Side-chain changes in a minibinder against a flavoprotein domain

The site posed a mixed chemical problem: a largely helical surface where methionine, leucine and proline lay among charged and polar groups, so a binder had to cover nonpolar patches while accommodating their polar neighbors. The target was a flavoprotein domain-containing protein from Virgisporangium aliadipatigenens, and the binder had 67 residues. All structures and effects on binding here were computed rather than measured, with designs ranked on their predicted interfaces.

Target sequence: MGLEHLLFIGTGAPSIMELPMVLSHLRATYEVELAVCLTDSASRLVAPAAVAAVTARPVVPSQWAVAPEAGPLHVTWAKWADLVVVWPATLSFLARCAAGITNDVASAIAISTEAPVLVAPSISGTAVRRGPYRRVAATLAEDGFHFAGPVRGLAVSDLSESDGGCVPPLALIEHIQRMAAGEAGTR

Starting binder: MKKKNYSKEDRQILEKLLELYSDVHESFNSSSSDSSYEQQFVLLLLSSLFIAVAAYIYRRYRRRRRR

This is the structural model for those sequences.
């Protein structure tokens, strides 16, 4: 049995604009249910309505202020997911996960889920080579987070990676497939 | 992940669309990408096409399963 419930977390990096296409492909191709939580930054770059249309499910609200009587949203969705995929994952989001900062529902899900968490870093400029990112990545790896990328994108200007090397859709899907085949659920 | 049981032709269309998108995406990453408007426009058009074709194929799949 493969993964049945995929929860996507989208953060505010340019690759987010490709998320509806990725979701549409996954839903059409595989026997999976998709849910999406968008950070405030992500929702400014891709319309939540477009995401909801391709998943046939409302986007999970990322702000805490809504519907406390429904219980903690992060607990519900953390339990629902068989895999949590953060694509794209900004340095800000990764840093919050590494520090245990749950300022929104998205970060709370990623920190509290017992499901595997796959993050796809999208790190701009030279930040990917700097200590703050390296420490965050090392901390998350130690905490059991899985990484898809980052990858090297050739920038016009020298050594910087212009879009932060976020894995493209095909590579992301291949990584998800590998996790479904036997790497998901390791202790 | 378990794949839906499509006809061979429909499965190939879904796979080829993803491959085409990925090839274009890699082309933009491997070149000077200063012309972001043109690249964004191309990716938007491809994304819209992929969503429409995928929806069409999925709708046909659901209709076949009802017969």
């Amino acid at each position: 049995m493969g993964l049945e419930h995929l929860l996507f977390i989208g953060t505010g990096a340019p690759s987010i604009m490709e998320l509806p296409m990725v979701l549409s492909h996954l839903r059409a191709t595989y026997e999976v249910e998709l849910a999406v939580c968008l950070t405030d930054s992500a929702s400014r770059l891709v319309a939540p309505a477009a995401v909801a249309a391709v998943t046939a499910r409302p986007v999970v609200p990322s702000q805490w202020a809504v519907a406390p009587e429904a219980g903690p949203l992060h607990v519900t969705w953390a339990k629902w997911a068989d895999l949590v995929v953060v694509w794209p994952a900004t340095l800000s989001f990764l840093a919050r996960c590494a520090a245990g900062i749950t300022n929104d529902v998205a970060s709370a899900i990623a920190i509290s889920t017992e499901a595997p968490v796959l993050v796809a870093p999208s790190i701009s400029g030279t930040a990917v080579r700097r200590g703050p990112y390296r420490r965050v990545a090392a901390t998350l790896a130690e905490d059991g987070f899985h990484f898809a990328g980052p990858v090297r994108g050739l920038a016009v200007s020298d050594l910087s990676e212009s879009d932060g090397g976020c894995v493209p859709p095909l590579a992301l899907i291949e990584h998800i497939q590998r996790m479904a085949a036997g790497e998901a659920g390791t202790r | 992940m378990k794949k839906k049981n499509y006809s061979k032709e429909d499965r190939q269309i879904l796979e080829k669309l993803l491959e085409l998108y990925s090839d274009v995406h890699e082309s933009f990453n491997s070149s000077s990408s200063d012309s972001s408007y043109e690249q964004q426009f191309v990716l938007l058009l491809l994304s819209s096409l992929f969503i429409a074709v995928a929806a069409y194929i999925y709708r046909r799949y659901r209709r076949r399963r009802r017969r």

In the starting model, the binder's N-terminal loop ran along target T29 to V32, and its two helices lay against the target helix spanning M17 to A28, the first also reaching target L170. Changes always refer to binder residues.

The first mutant was D34->S/S47->R. Loop residue D34 had no steady contact, while S47, in helix 2, touched target M21. It ranked higher and became the current lead. R47 lay along target M17, E18 and M21 and hydrogen-bonded to the M17 backbone. S34 stayed off the target, so arginine's reach seemed the likelier cause, though it was not tested alone.

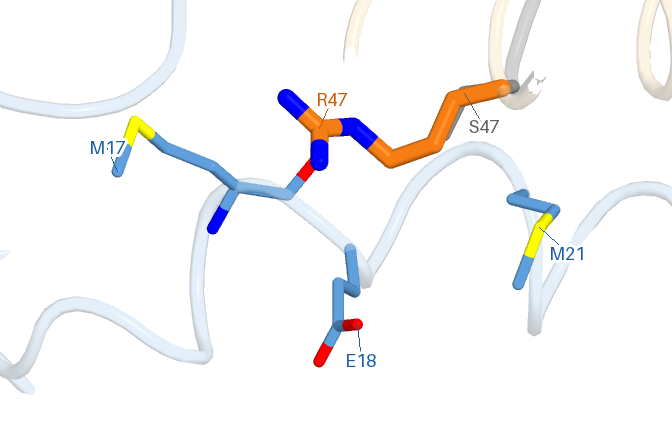
S47->R beside target M17, E18 and M21, with the old side chain gray, the new one orange and target residues blue. These views use one predicted model apiece and draw its polar contacts as dashes; a bond that most other predictions lack is treated as absent in the text.

Y58->E replaced a helix 2 tyrosine that rested on target A28. The mutant ranked lower. E58 still touched A28 and formed a salt bridge with target R27, but binder R47 lost target M17. An exposed ion pair perhaps could not make up for the aromatic surface removed.

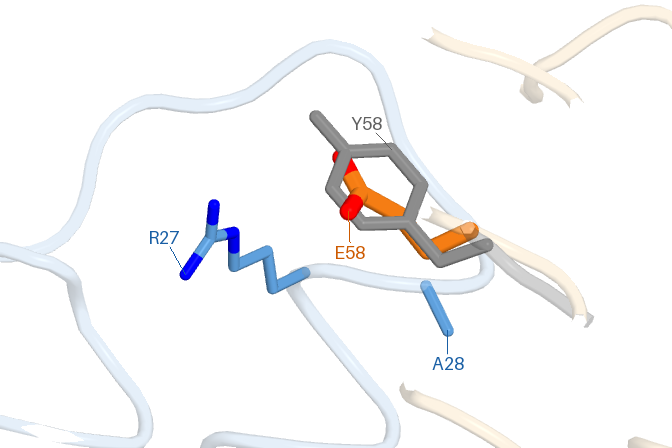
Y58->E with target R27 and A28.

Q12->D/R47->S/Y56->A changed two helical residues with no steady contact and removed the arginine lying across target M17, E18 and M21. This combination also fell below the current lead. S47 reached only M21, consistent with a need for length there, although the other changes may have contributed.

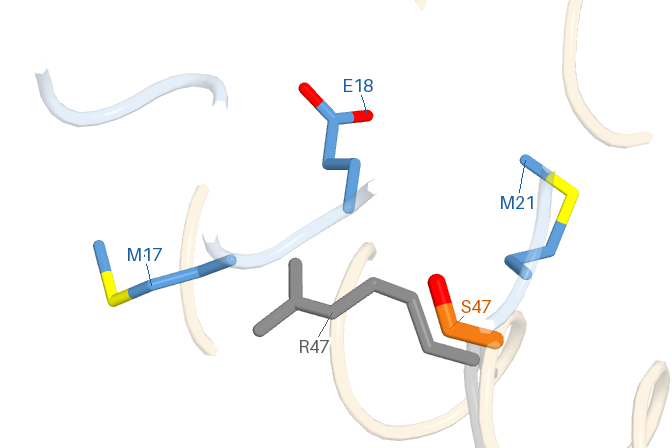
R47->S with target M17, E18 and M21.

In helix 1, Y21->L altered a tyrosine that hydrogen-bonded to target E18 and leaned on E18 and M21. The ranking barely moved, and the lead was kept. L21 touched both residues and target P169, while the pose shifted and binder R47 left target M17 and E18. Added nonpolar packing may have offset the lost hydrogen bonds.

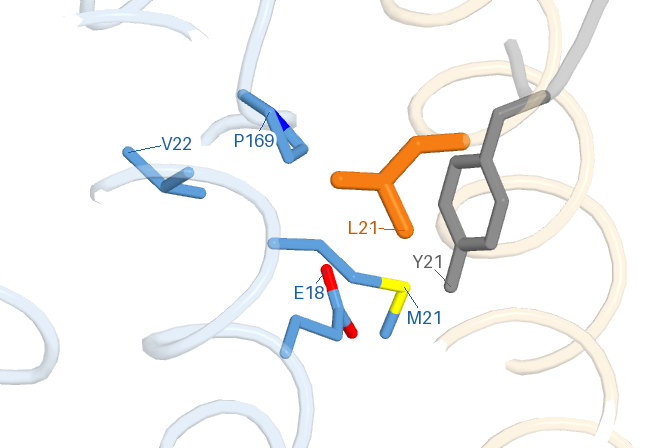
Y21->L with target E18, M21, V22 and P169.

M1->Y/R47->N/I51->L changed three contact residues: M1 sat against target Y30, V32 and I176, R47 against target M17, E18 and M21, and I51 against target P20, M21 and S24. It ranked far lower. No reliable pose emerged, so the damage could not be traced to any one change.

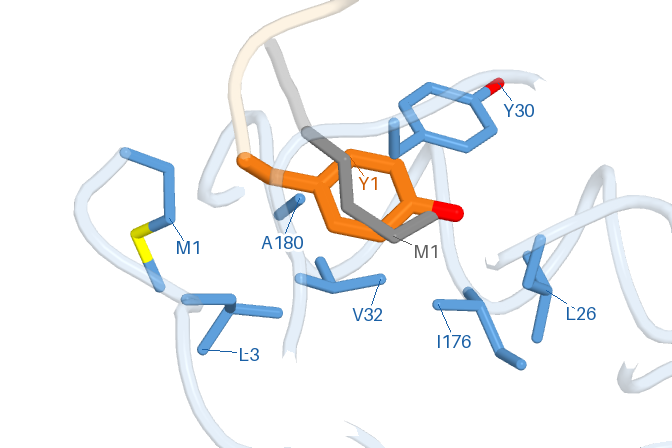
M1->Y with nearby target residues, including Y30, V32 and I176.

Y21->K returned to the tyrosine that met target E18 and M21. The result was a steep drop in rank. K21 formed a salt bridge with E18 and still touched M21, while binder Y58 lost target A28. Since leucine had been tolerated, this position probably needed nonpolar bulk more than a charge to pair with E18.

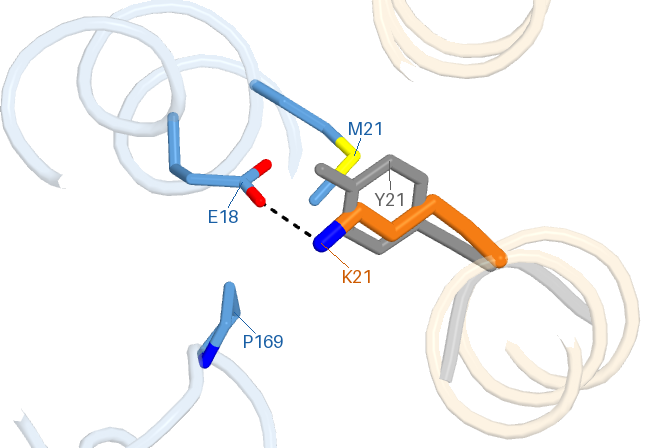
Y21->K with target E18, M21 and P169.

L18->T/R47->K altered a helix 1 leucine lying on target H25 and L170, together with the arginine bonded to the target M17 backbone. The mutant ranked far below the current lead and had no dependable pose. Threonine offers less nonpolar surface and lysine lacks arginine's flat, hydrogen-bonding head, so either could have mattered.

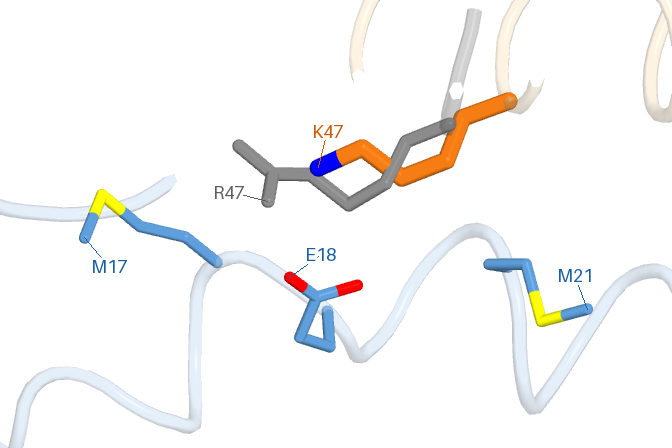
R47->K with target M17, E18 and M21.

In K2->I/S22->F, the loop lysine had paired backbone to backbone with target E31, and the helix 1 serine had sat against target L170. This pair ranked far lower too, and the binder could not be placed with confidence. A phenyl ring may have been too large for the space beside L170, but the changes were not separated.

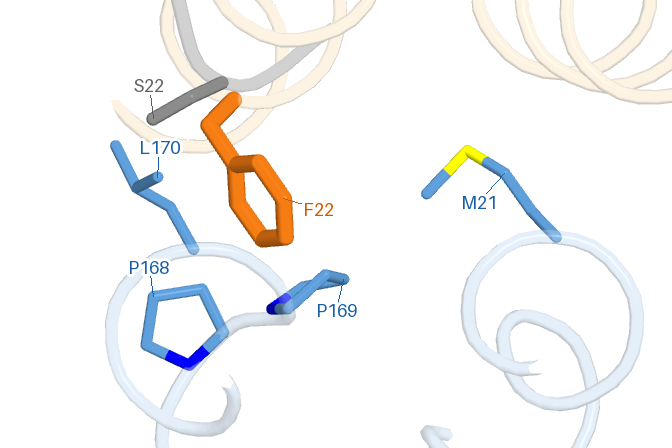
S22->F, laid onto the earlier design's pose, with target M21, P168, P169 and L170.

K2->V changed only the lysine paired with target E31. It ranked level with the current lead and was not adopted. V2 kept the backbone hydrogen bond and the packing, suggesting that the side chain mattered little. That tolerance of a branched residue pointed to F22 as the likelier trouble in the preceding mutant.

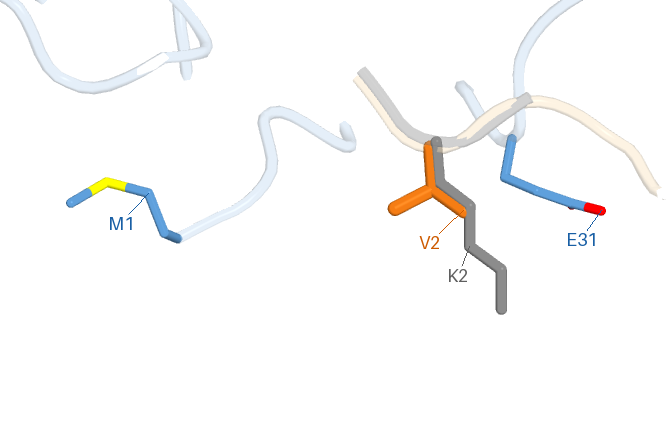
K2->V with target M1 and E31.

H25->Y/R47->A replaced a helix 1 histidine that only grazed target E18 and the arginine spanning target M17, E18 and M21. The mutant ranked lower. Y25 reached target P168, but A47 touched only M21, again suggesting a cost to shortening this side chain.

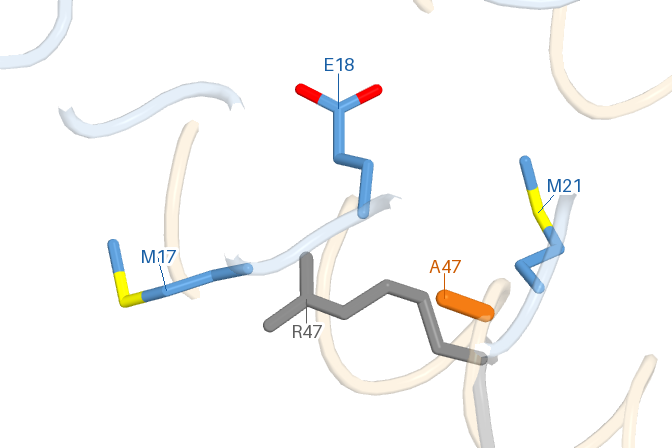
R47->A with target M17, E18 and M21.

R47->E/A54->Y paired a charge reversal at that same arginine with a change to a helix 2 alanine at the fringe of target S24 and A28. The rank was essentially unchanged, and neither change was kept. E47 touched target E18 and M21 and hydrogen-bonded to the M21 backbone. Y54 covered target M21, S24, H25 and A28, with a hydrogen bond to H25. The tyrosine may have compensated for losing arginine, or a long side chain bonding to the target backbone may have sufficed at position 47.

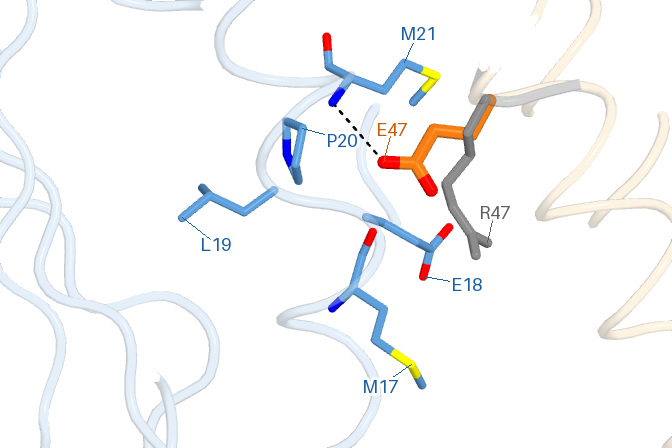
R47->E with target M17, E18, L19, P20 and M21.

K2->R/F50->E/Y58->N changed the lysine beside target E31 and two helix 2 aromatics, F50 on target M21 and Y58 on target A28. It ranked far lower, without a trustworthy pose. Making both aromatics polar plausibly stripped away too much nonpolar surface, though no single change could be blamed.

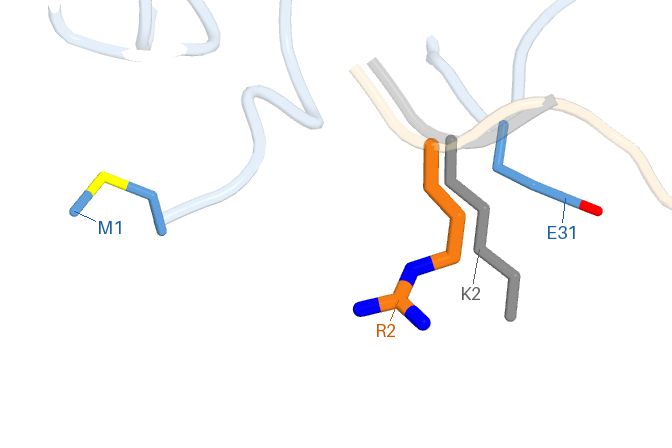
K2->R with target M1 and E31.

F50->V altered only the phenylalanine resting on target M21. This mutant ranked far higher and became the current lead. V50 kept that contact, while binder L18 gained target M21, the backbone of binder I51 hydrogen-bonded to target S24, and binder A54 settled against S24. The smaller, still nonpolar side chain apparently let both helices seat more closely.

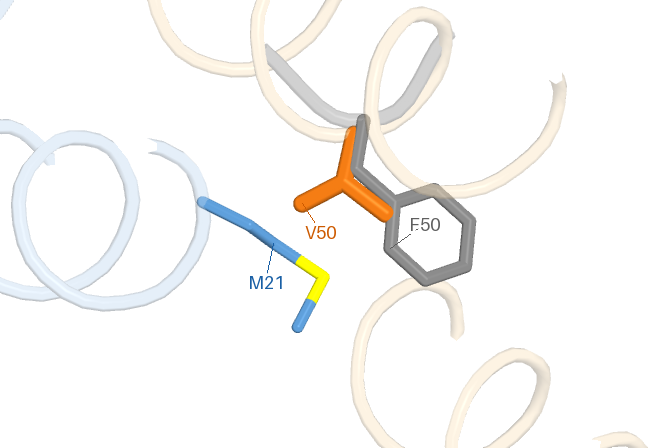
F50->V with target M21.

R65->K changed a residue near the end of helix 2 that had formed a salt bridge with target E31 in the starting model but had no steady contact in the current lead. The two designs ranked about equally, so the lead stood. K65 likewise made no lasting contact.

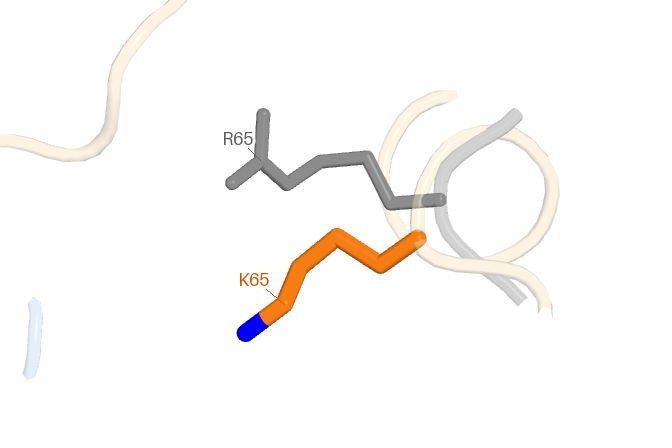
R65->K, with no target residue close enough to be drawn.

N29->V/A54->M replaced a helix 1 asparagine that brushed target V156 and the alanine against target S24. There was no real change in rank, and the mutant was set aside. V29 reached target L154 and M54 touched target S24 and H25, but binder I51 lost its backbone hydrogen bond to S24. Gains and losses may have cancelled.

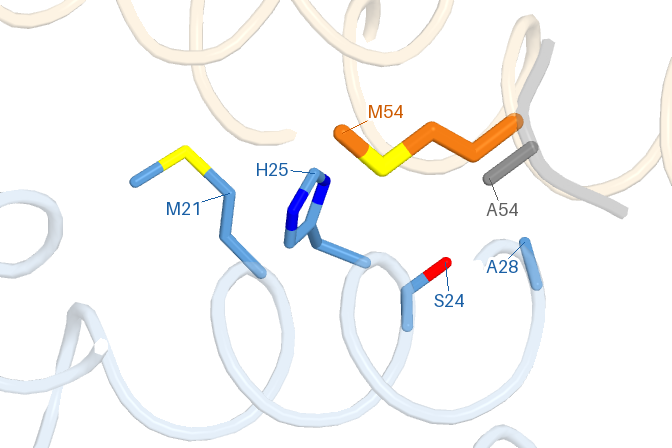
A54->M with target M21, S24, H25 and A28.

K3->E/R47->S changed a loop lysine lying on target Y30 and the arginine along target M17, E18 and M21. It ranked below the current lead. E3 kept Y30, whereas S47 retained only M21, and binder I51 lost its bond to target S24. As before, the short residue at position 47 was the likelier cause.

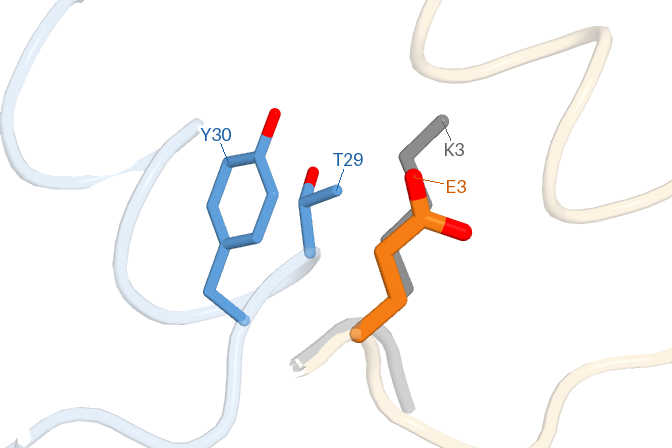
K3->E with target T29 and Y30.

E19->L replaced a helix 1 glutamate at the very edge of target L170. The ranking held steady and the change was not kept. L19 also hardly reached L170, so its nonpolar surface probably had little to cover.

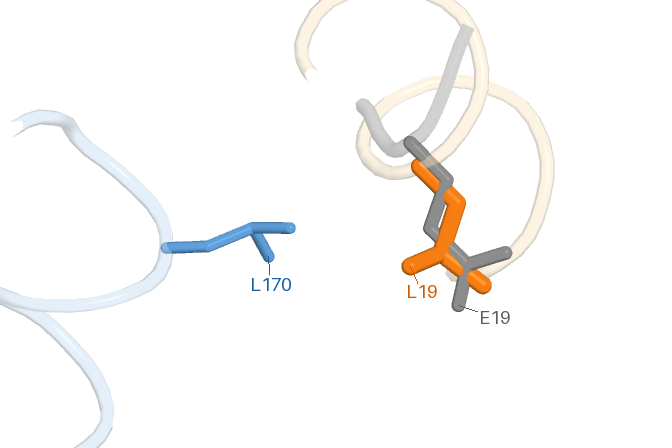
E19->L with target L170.

H25->K/S30->E/A54->N changed the histidine, now hydrogen-bonded to target E18, a helix 1 serine with no steady contact, and the alanine on target S24. The mutant ranked higher and took over as the current lead. K25 formed a salt bridge with E18, and N54 hydrogen-bonded to S24 as the bond from binder I51 disappeared. E30 made no steady contact. Both new polar pairings may have helped, but neither was isolated.

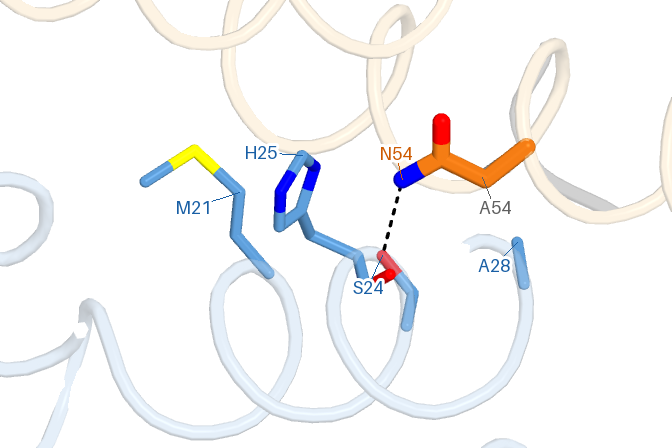
A54->N with target M21, S24, H25 and A28.

That mutant was the best design overall. It carried H25->K/S30->E/D34->S/S47->R/F50->V/A54->N, ranked far higher than the start, and had a confidently predicted interface.

Final binder: MKKKNYSKEDRQILEKLLELYSDVKESFNESSSSSSYEQQFVLLLLRSLVIAVNAYIYRRYRRRRRR

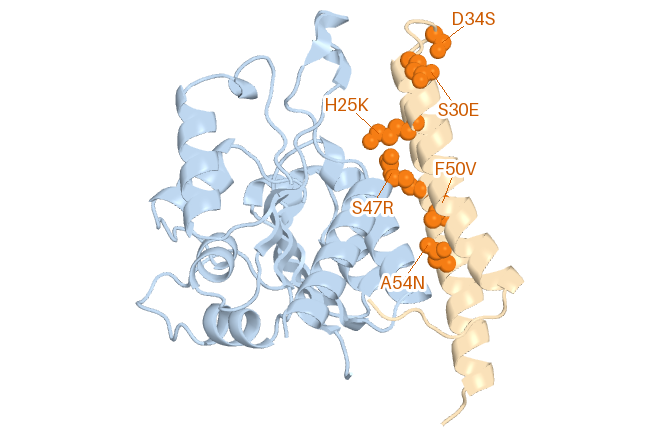
The whole final complex, with the target pale blue, the binder pale orange and side chains that differ from the start as orange spheres.

The predictions favored a close, mostly nonpolar fit around target M21, supplied by binder L18, Y21, V50 and I51. The clearest preference was for valine over phenylalanine at position 50, while position 21 accepted tyrosine or leucine. Around that center they favored a long side chain at 47, with arginine reaching the target M17 backbone, and tyrosine at 58 over target A28. Lysine at 25 for target E18 and asparagine at 54 for target S24 were favored as part of a combination. The binder's N-terminal loop held target R27 to E31 largely through backbone hydrogen bonds, with binder M1 against target Y30, V32 and I176.

The predictions argued against trading nonpolar packing for a salt bridge at binder positions 21 and 58. Less certainly, since those changes came in groups, they also argued against short residues at 47, bulk at 22, and polar residues at 18 or 50.